User: The target is excisionase from Vagococcus fluvialis: MGVRPWLSKEDFMKKYAKSESKYNSRITELREHPDFRKAYISPSNKEVWIIEEIYKNFLIWKASQRFKK
The starting binder is a nanobody: QVQLQESGGGLVQAGGSLRLSCAASGNTFGILVMGWYRQAPGKEREFVAGITINGITDYADSVKGRFTISRDNAKNTVYLQMNSLKPEDTAVYYCAVVKAPDGYLGDFDDYWGQGTQVTVSS

Folding the sequences together gives this model.
């Protein structure tokens, strides 16, 4: 059992994307994946949240695909 | 920088078993996947088995049912139990790790062990 924090764009960037360019790249990549894109939540143009637990699982999945190649 | 220390290779008769170990030390923060590749003389390096930090395993078809990968997250150590060994399993076995640098989970670095020889005689 655990709390699943939703990260603001700012808090997401502190851990996962240390530039606006990296942020845009990371979010584009996430949103293109049918199983993980639900981590990205945008109720309006001004409001973005990222479900961190799902994003972490996306990174583990990416690493496993890289490992097998 | 991660250091990988492999052990457990050797010479064994066909049908026998070996257990490989690989301990990761140094900057082990951000390790996402650990596992094993192998390379026989004159052949390309091939994937053998991998395990994610959250315990999901995968195997090459050629070793399924005979090899079992496991890990001890507290020790940053991966194991490969190799049963029912065949002469075709003869190769240098390499431990490998996929890691994110310094807790920044955006890019990946790969680290490789020195390799350990496994020789299966008929």
């Amino acid at each position: 059992m655990g709390v699943r924090p939703w990260l603001s764009k700012e808090d997401f960037m502190k851990k996962y994307a240390k530039s606006e360019s990296k942020y845009n790249s990371r979010i584009t990549e996430l949103r293109e994946h049918p199983d993980f894109r639900k981590a990205y939540i945008s109720p309006s143009n001004k409001e973005v949240w990222i479900i961190e637990e799902i994003y972490k699982n996306f990174l583990i999945w990416k690493a496993s695909q890289r490992f097998k190649k | 920088q991660v250091q990988l220390q492999e052990s457990g290779g050797g010479l064994v008769q066909a049908g026998g078993s070996l257990r490989l170990s690989c301990a990761a030390s140094g900057n082990t923060f951000g390790i996402l996947v650990m596992g094993w590749y192998r390379q026989a003389p004159g052949k390309e390096r091939e994937f053998v088995a991998g395990i994610t930090i959250n315990g999901i395993t995968d195997y090459a078809d050629s070793v399924k049912g005979r090899f079992t990968i496991s890990r001890d997250n507290a020790k940053n150590t991966v194991y490969l139990q190799m049963n029912s060994l065949k002469p075709e399993d003869t190769a240098v076995y390499y431990c490998a790790v996929v890691k994110a640098p310094d807790g920044y989970l955006g890019d990946f670095d790969d680290y490789w062990g020195q390799g350990t020889q496994v020789t299966v005689s008929s």
Where do they meet?

Reply: The site is mostly helical. The nanobody's CDRs and framework surround target Ile60, Ala63, Arg66, Phe67 and Lys68, while CDR3 also reaches target Tyr16 to Lys18 and Arg26. Numbering is sequential along each chain, not an antibody scheme. All structures and binding outcomes here are computed predictions, not measurements.

User: Take that design as the baseline. Which is predicted to bind more tightly, the baseline or a mutant with glutamate in place of Gly35?

Reply: The baseline, by a wide predicted margin. Gly35 in CDR1 just grazes target Phe67, and the mutant has no reliable bound structure. A charged side chain probably fits poorly so close to that aromatic ring.

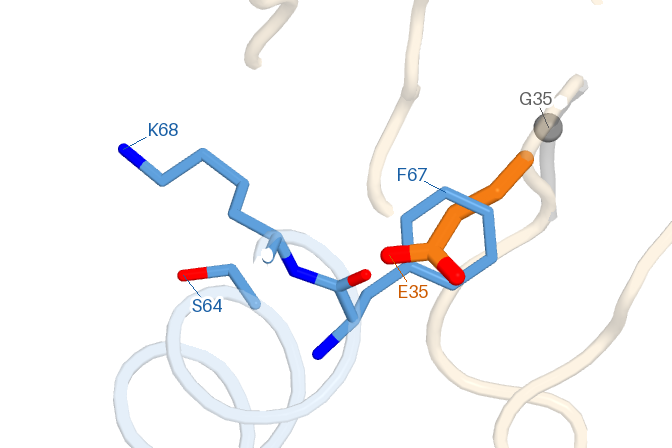
Glutamate (orange) in place of Gly35 (gray), overlaid on the earlier pose, with target Ser64, Phe67 and Lys68 in blue. These views use one predicted model apiece and draw its polar contacts as dashes; some don't hold up in repeat predictions, and the text doesn't count them.

User: Is tryptophan in place of Val98 likely to reinforce the interaction?

Reply: No, it is predicted to undermine it. Val98 in CDR3 rests against target Ala63, Arg66 and Phe67. Tryptophan loses the last of these, and binder Val33 and Phe108 also lose contacts with that helix. Despite new polar contacts elsewhere, the ring seems too bulky.

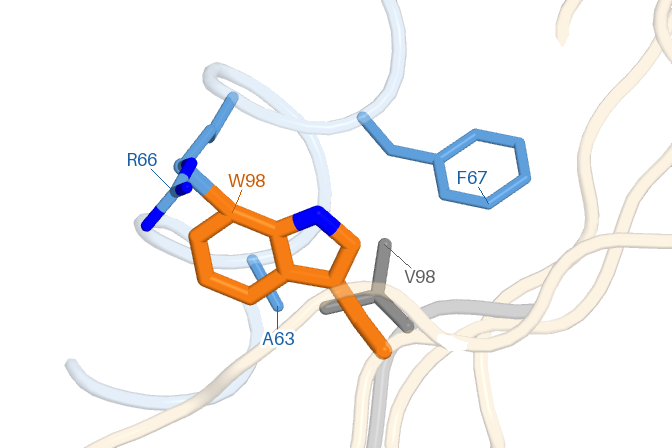
Tryptophan in place of Val98, with target Ala63, Arg66 and Phe67.

User: Tell me whether threonine in place of Tyr104 leaves predicted binding better or worse.

Reply: Worse, in the prediction. This CDR3 tyrosine lies across target Tyr16, Ala17 and Lys18, a stretch threonine is probably too small to cover. The mutant cannot be placed with confidence, so its contacts are unknown.

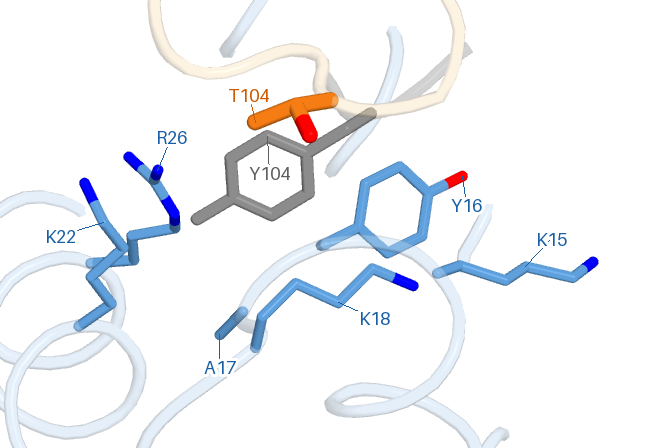
Threonine in place of Tyr104, with target Tyr16, Ala17 and Lys18.

User: Compare tyrosine in place of Phe108 with the baseline: which is expected to bind more tightly?

Reply: The mutant is predicted to, and becomes the baseline. This CDR3 residue keeps its contacts with target Lys62, Ala63 and Arg66, and the added hydroxyl hydrogen-bonds to the backbone of target Leu59, which may help in this setting.

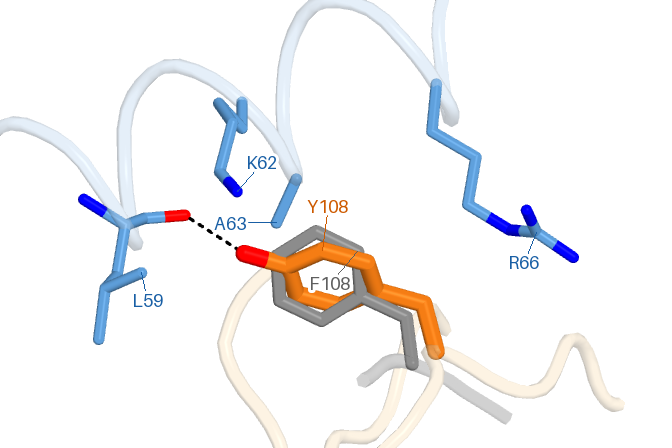
Tyrosine in place of Phe108, with target Leu59, Lys62, Ala63 and Arg66.

User: Is lysine in place of Ala96 predicted to strengthen the interaction?

Reply: Yes, stronger binding is expected, and the mutation is kept. Both CDR3 side chains touch target Phe67, but lysine also reaches its backbone with a hydrogen bond, a plausible source of the gain. Binder Asp107 adds a salt bridge to target Lys22, though binder Tyr108 loses some packing.

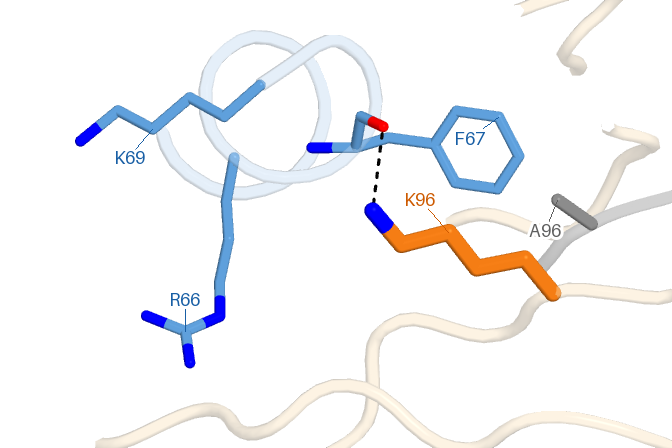
Lysine in place of Ala96, with target Arg66, Phe67 and Lys69.

User: Is computed binding better or worse with asparagine in place of Asp58, alanine in place of Lys96 and phenylalanine in place of Leu105?

Reply: Far worse, as modelled. In CDR2, Asn58 gives up a salt bridge to target Lys68. In CDR3, Ala96 loses the hydrogen bond to target Phe67, and Phe105 loses leucine's backbone bond to target Lys15 and packing against target Tyr16. The previous mutant suggests that removing lysine contributes, but the other two mutations cannot be judged separately.

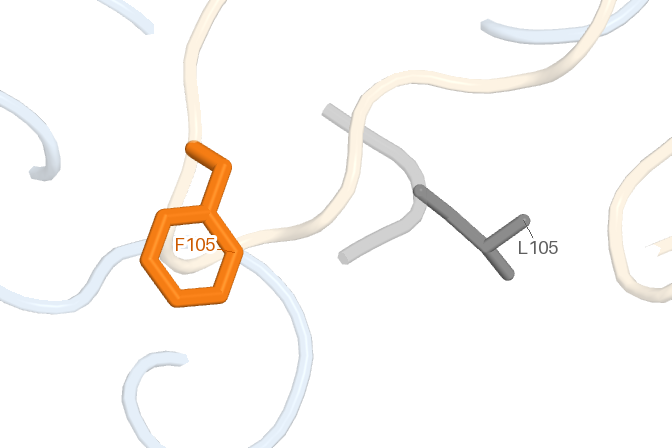
Phenylalanine in place of Leu105, with the old binder overlaid on the new pose and no target residue near enough to draw.

User: Which is predicted to bind more tightly, the baseline or a mutant with tyrosine in place of Ile53, arginine in place of Asn54 and methionine in place of Leu105?

Reply: Neither; they look equivalent in the prediction, so the baseline stays. In CDR2, Tyr53 loses contact with target Ile60, while Arg54 keeps it and adds a salt bridge to target Glu53 and a hydrogen bond to target Asn57. Met105 spreads along target Lys15 to Lys18, but binder Tyr104 loses most of that stretch. Gains and losses may cancel.

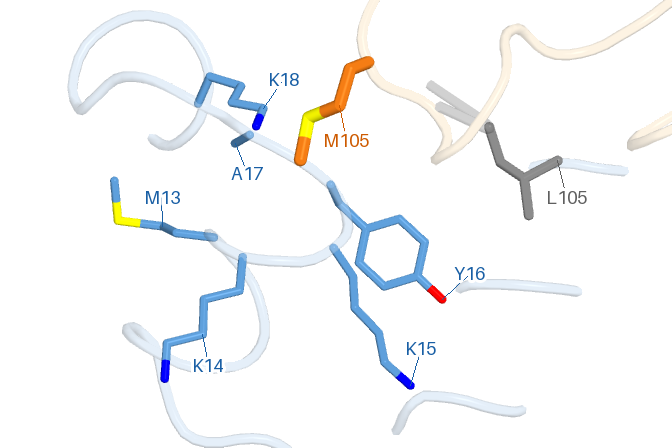
Methionine in place of Leu105, with the old binder overlaid on the new pose beside target Met13 to Lys18.

User: On the present baseline, is glutamate in place of Gly35 expected to reinforce binding?

Reply: No, it is again predicted to undermine it severely. Glycine's faint contact with target Phe67 gives way to a complex too uncertain to interpret. The intervening mutations apparently do nothing to accommodate glutamate.

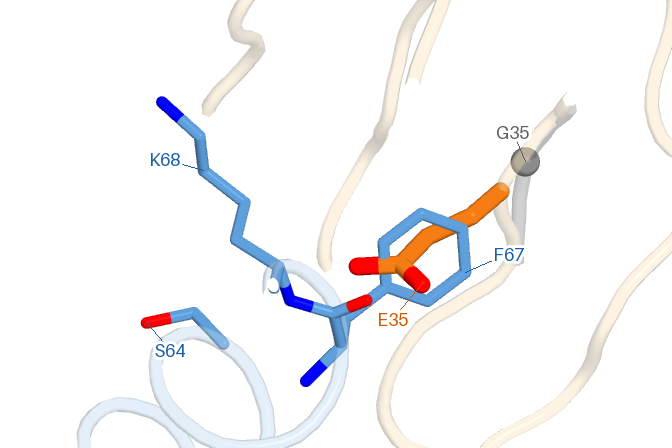
Glutamate in place of Gly35, overlaid on the earlier pose, with target Ser64, Phe67 and Lys68.

User: Tell me how modelled binding fares with tyrosine in place of Lys96, threonine in place of Tyr108 and serine in place of Asp109.

Reply: It is predicted to be far worse. Tyr96 touches target Phe67 without lysine's hydrogen bond. Thr108 trades packing against target Leu59 for hydrogen bonds to target Arg66, which CDR3 position 109 only brushes before and after. Binder Val98 also loses target Phe67. No single mutation can take the blame.

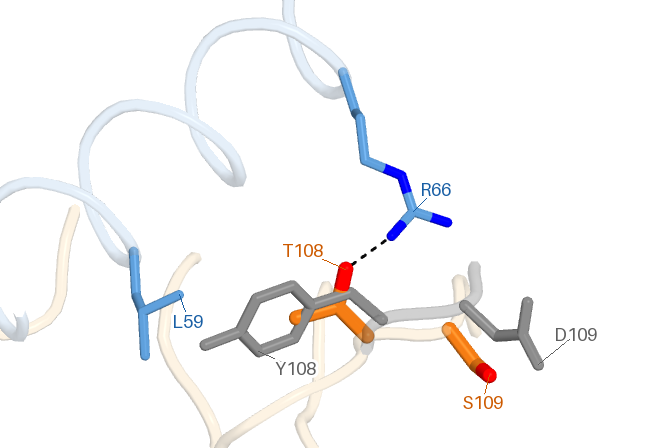
Threonine in place of Tyr108 and serine in place of Asp109, with target Leu59 and Arg66.

User: Compare glutamine in place of Lys96 with the baseline: which is expected to hold the target more tightly?

Reply: The baseline, by a large computed margin. Glutamine still lies against target Phe67 but makes no hydrogen bond to its backbone, and binder Phe47, Asn54 and Tyr104 each lose a contact. Lysine's longer reach and charged tip seem to matter.

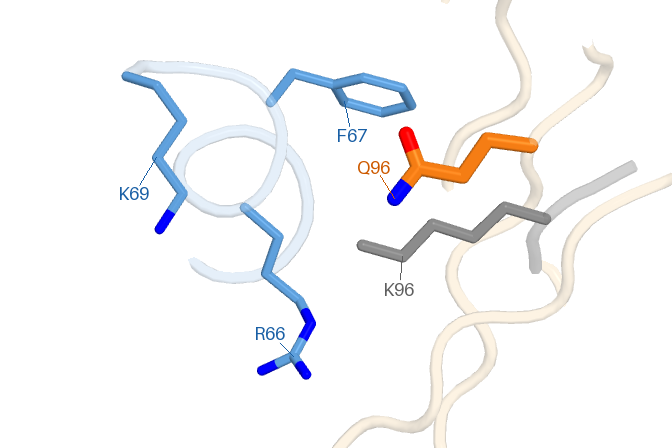
Glutamine in place of Lys96, with target Arg66, Phe67 and Lys69.

User: Is phenylalanine in place of Tyr108 likely to reinforce the interaction?

Reply: Yes, that is the prediction, and this reversal joins the baseline. Both rings contact target Leu59, and Phe108 regains a backbone hydrogen bond to target Arg66. Tyrosine wins alongside binder Ala96, but in the Lys96 baseline its hydroxyl shows no steady bond to the target, so the preference appears to depend on position 96.

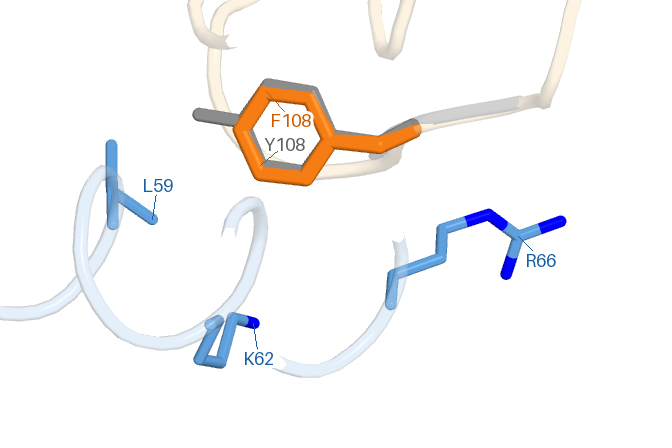
Phenylalanine in place of Tyr108, with target Leu59, Lys62 and Arg66.

User: Does isoleucine in place of Thr52 leave predicted binding better or worse?

Reply: Worse, as modelled. Thr52 in CDR2 sits against target Ile60, whereas isoleucine only skims it and target Ser64. Binder Asn54 loses target Ile60 too. Although CDR3 gains some packing, the larger, nonpolar side chain may unseat CDR2.

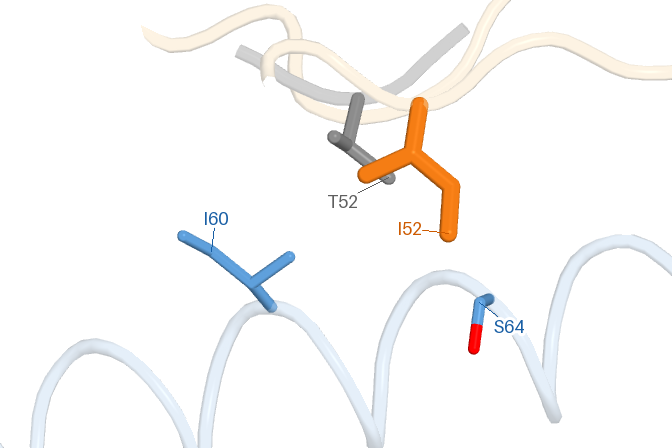
Isoleucine in place of Thr52, with target Ile60 and Ser64.

User: Which is expected to bind more tightly, the baseline or a mutant with glutamine in place of Gly50?

Reply: Neither; predicted binding is about equal, and glycine stays. This CDR2 position goes from grazing target Phe67 to nestling against target Ser64, Phe67 and Lys68. However, binder Val98 and Asp109 lose contacts with target Arg66, including a salt bridge, perhaps offsetting the gain.

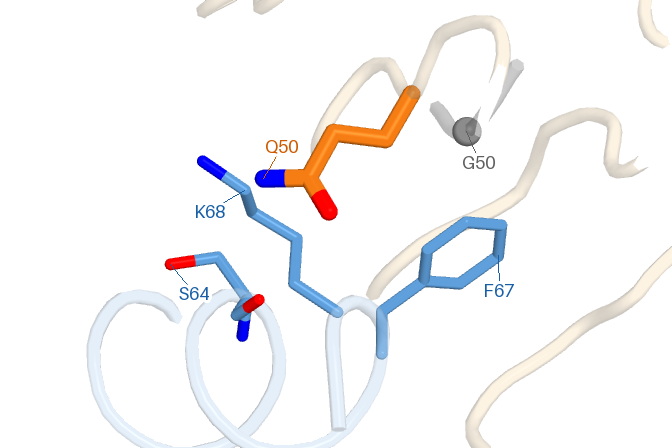
Glutamine in place of Gly50, with target Ser64, Phe67 and Lys68.

User: Is glycine in place of Leu32 predicted to strengthen the interaction?

Reply: No, it is expected to weaken it. Leu32 in CDR1 covers target Leu59, Ile60 and Ala63, while glycine hardly reaches even the alanine. That probably leaves a hydrophobic patch less well buried.

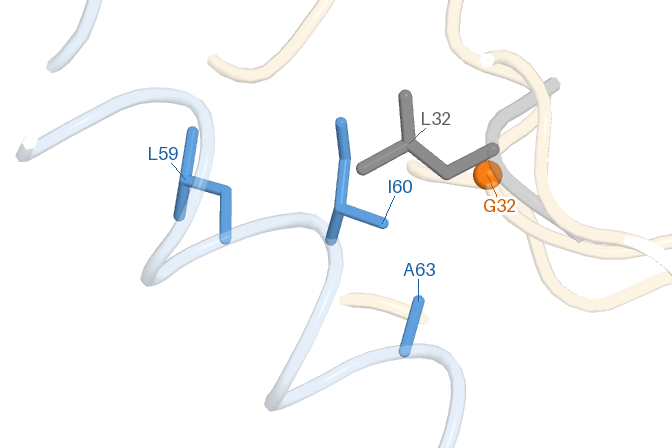
Glycine in place of Leu32, with target Leu59, Ile60 and Ala63.

User: Is computed binding better or worse with arginine in place of Lys99, phenylalanine in place of Ala100 and histidine in place of Leu105?

Reply: Better, in the prediction, and all three CDR3 mutations enter the baseline. Position 99 has no lasting target contact either way. Unlike alanine, Phe100 reaches target Tyr16, Arg26 and Leu59. His105 gives up leucine's contacts and only brushes target Lys18, while binder Gly103 and Tyr104 gain backbone hydrogen bonds to target Arg26 and Lys15, respectively. The new phenyl ring may contribute, but no mutant isolates it.

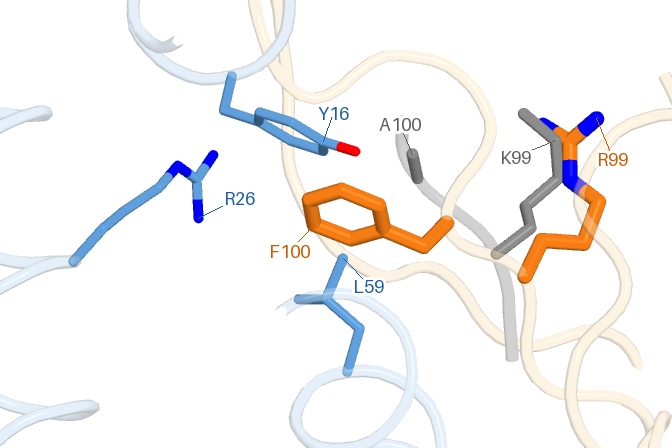
Phenylalanine in place of Ala100 and arginine in place of Lys99, with target Tyr16, Arg26 and Leu59.

User: Compare tryptophan in place of Gly103 with the baseline: which is expected to bind more tightly?

Reply: The baseline is predicted to bind far more tightly. Tryptophan contacts target Tyr16 and Leu59 but forfeits glycine's backbone hydrogen bond to target Arg26. Binder Phe100 also loses target Tyr16 and Arg26, suggesting that the two CDR3 rings compete for one surface.

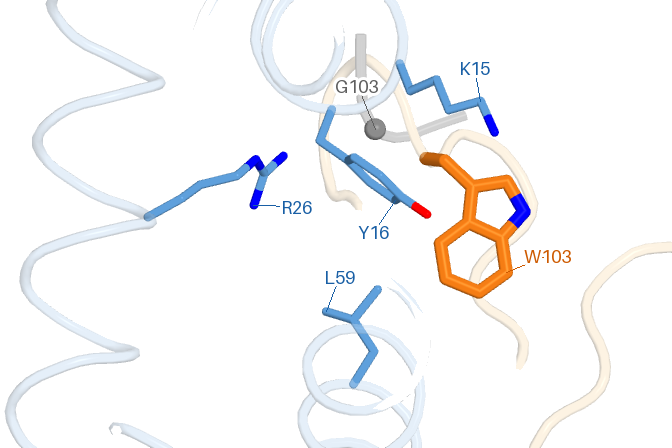
Tryptophan in place of Gly103, with target Tyr16, Arg26 and Leu59.

User: Which design is best overall?

Reply: The best predicted binder is: QVQLQESGGGLVQAGGSLRLSCAASGNTFGILVMGWYRQAPGKEREFVAGITINGITDYADSVKGRFTISRDNAKNTVYLQMNSLKPEDTAVYYCKVVRFPDGYHGDFDDYWGQGTQVTVSS
It carries lysine in place of Ala96, arginine in place of Lys99, phenylalanine in place of Ala100 and histidine in place of Leu105. Its computed binding is far better than the starting design's, and its interface is modelled with confidence.

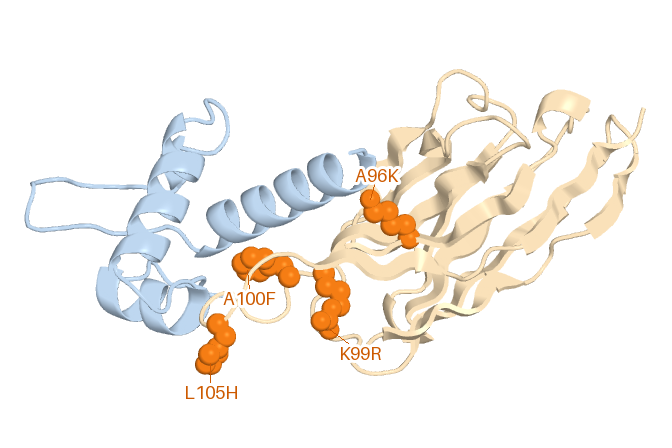
The whole final complex, with the target pale blue, the binder pale orange and side chains that differ from the start as orange spheres.

User: What does this target want from a binder?

Reply: The predictions favor close hydrophobic packing along target Leu59 to Phe67, supplied by binder Leu32, Val33, Tyr37, Phe47, a compact Val98 and an aromatic residue at 108. They favor lysine at 96, which hydrogen-bonds to the target's backbone, and alongside it phenylalanine over tyrosine at 108.

Around target Met13 to Lys18 and Arg26, the favored design uses the rings of binder Phe100 and Tyr104 plus backbone hydrogen bonds. Binder Asp58, Asp107 and Asp110 meet the target's positive side chains, though none is tested alone.

The predictions argue against glutamate at binder position 35, tryptophan at 98 or 103, isoleucine at 52, and shrinking Leu32 or Tyr104. Added contacts tend to bring no predicted benefit when they displace ones the interface already relies on.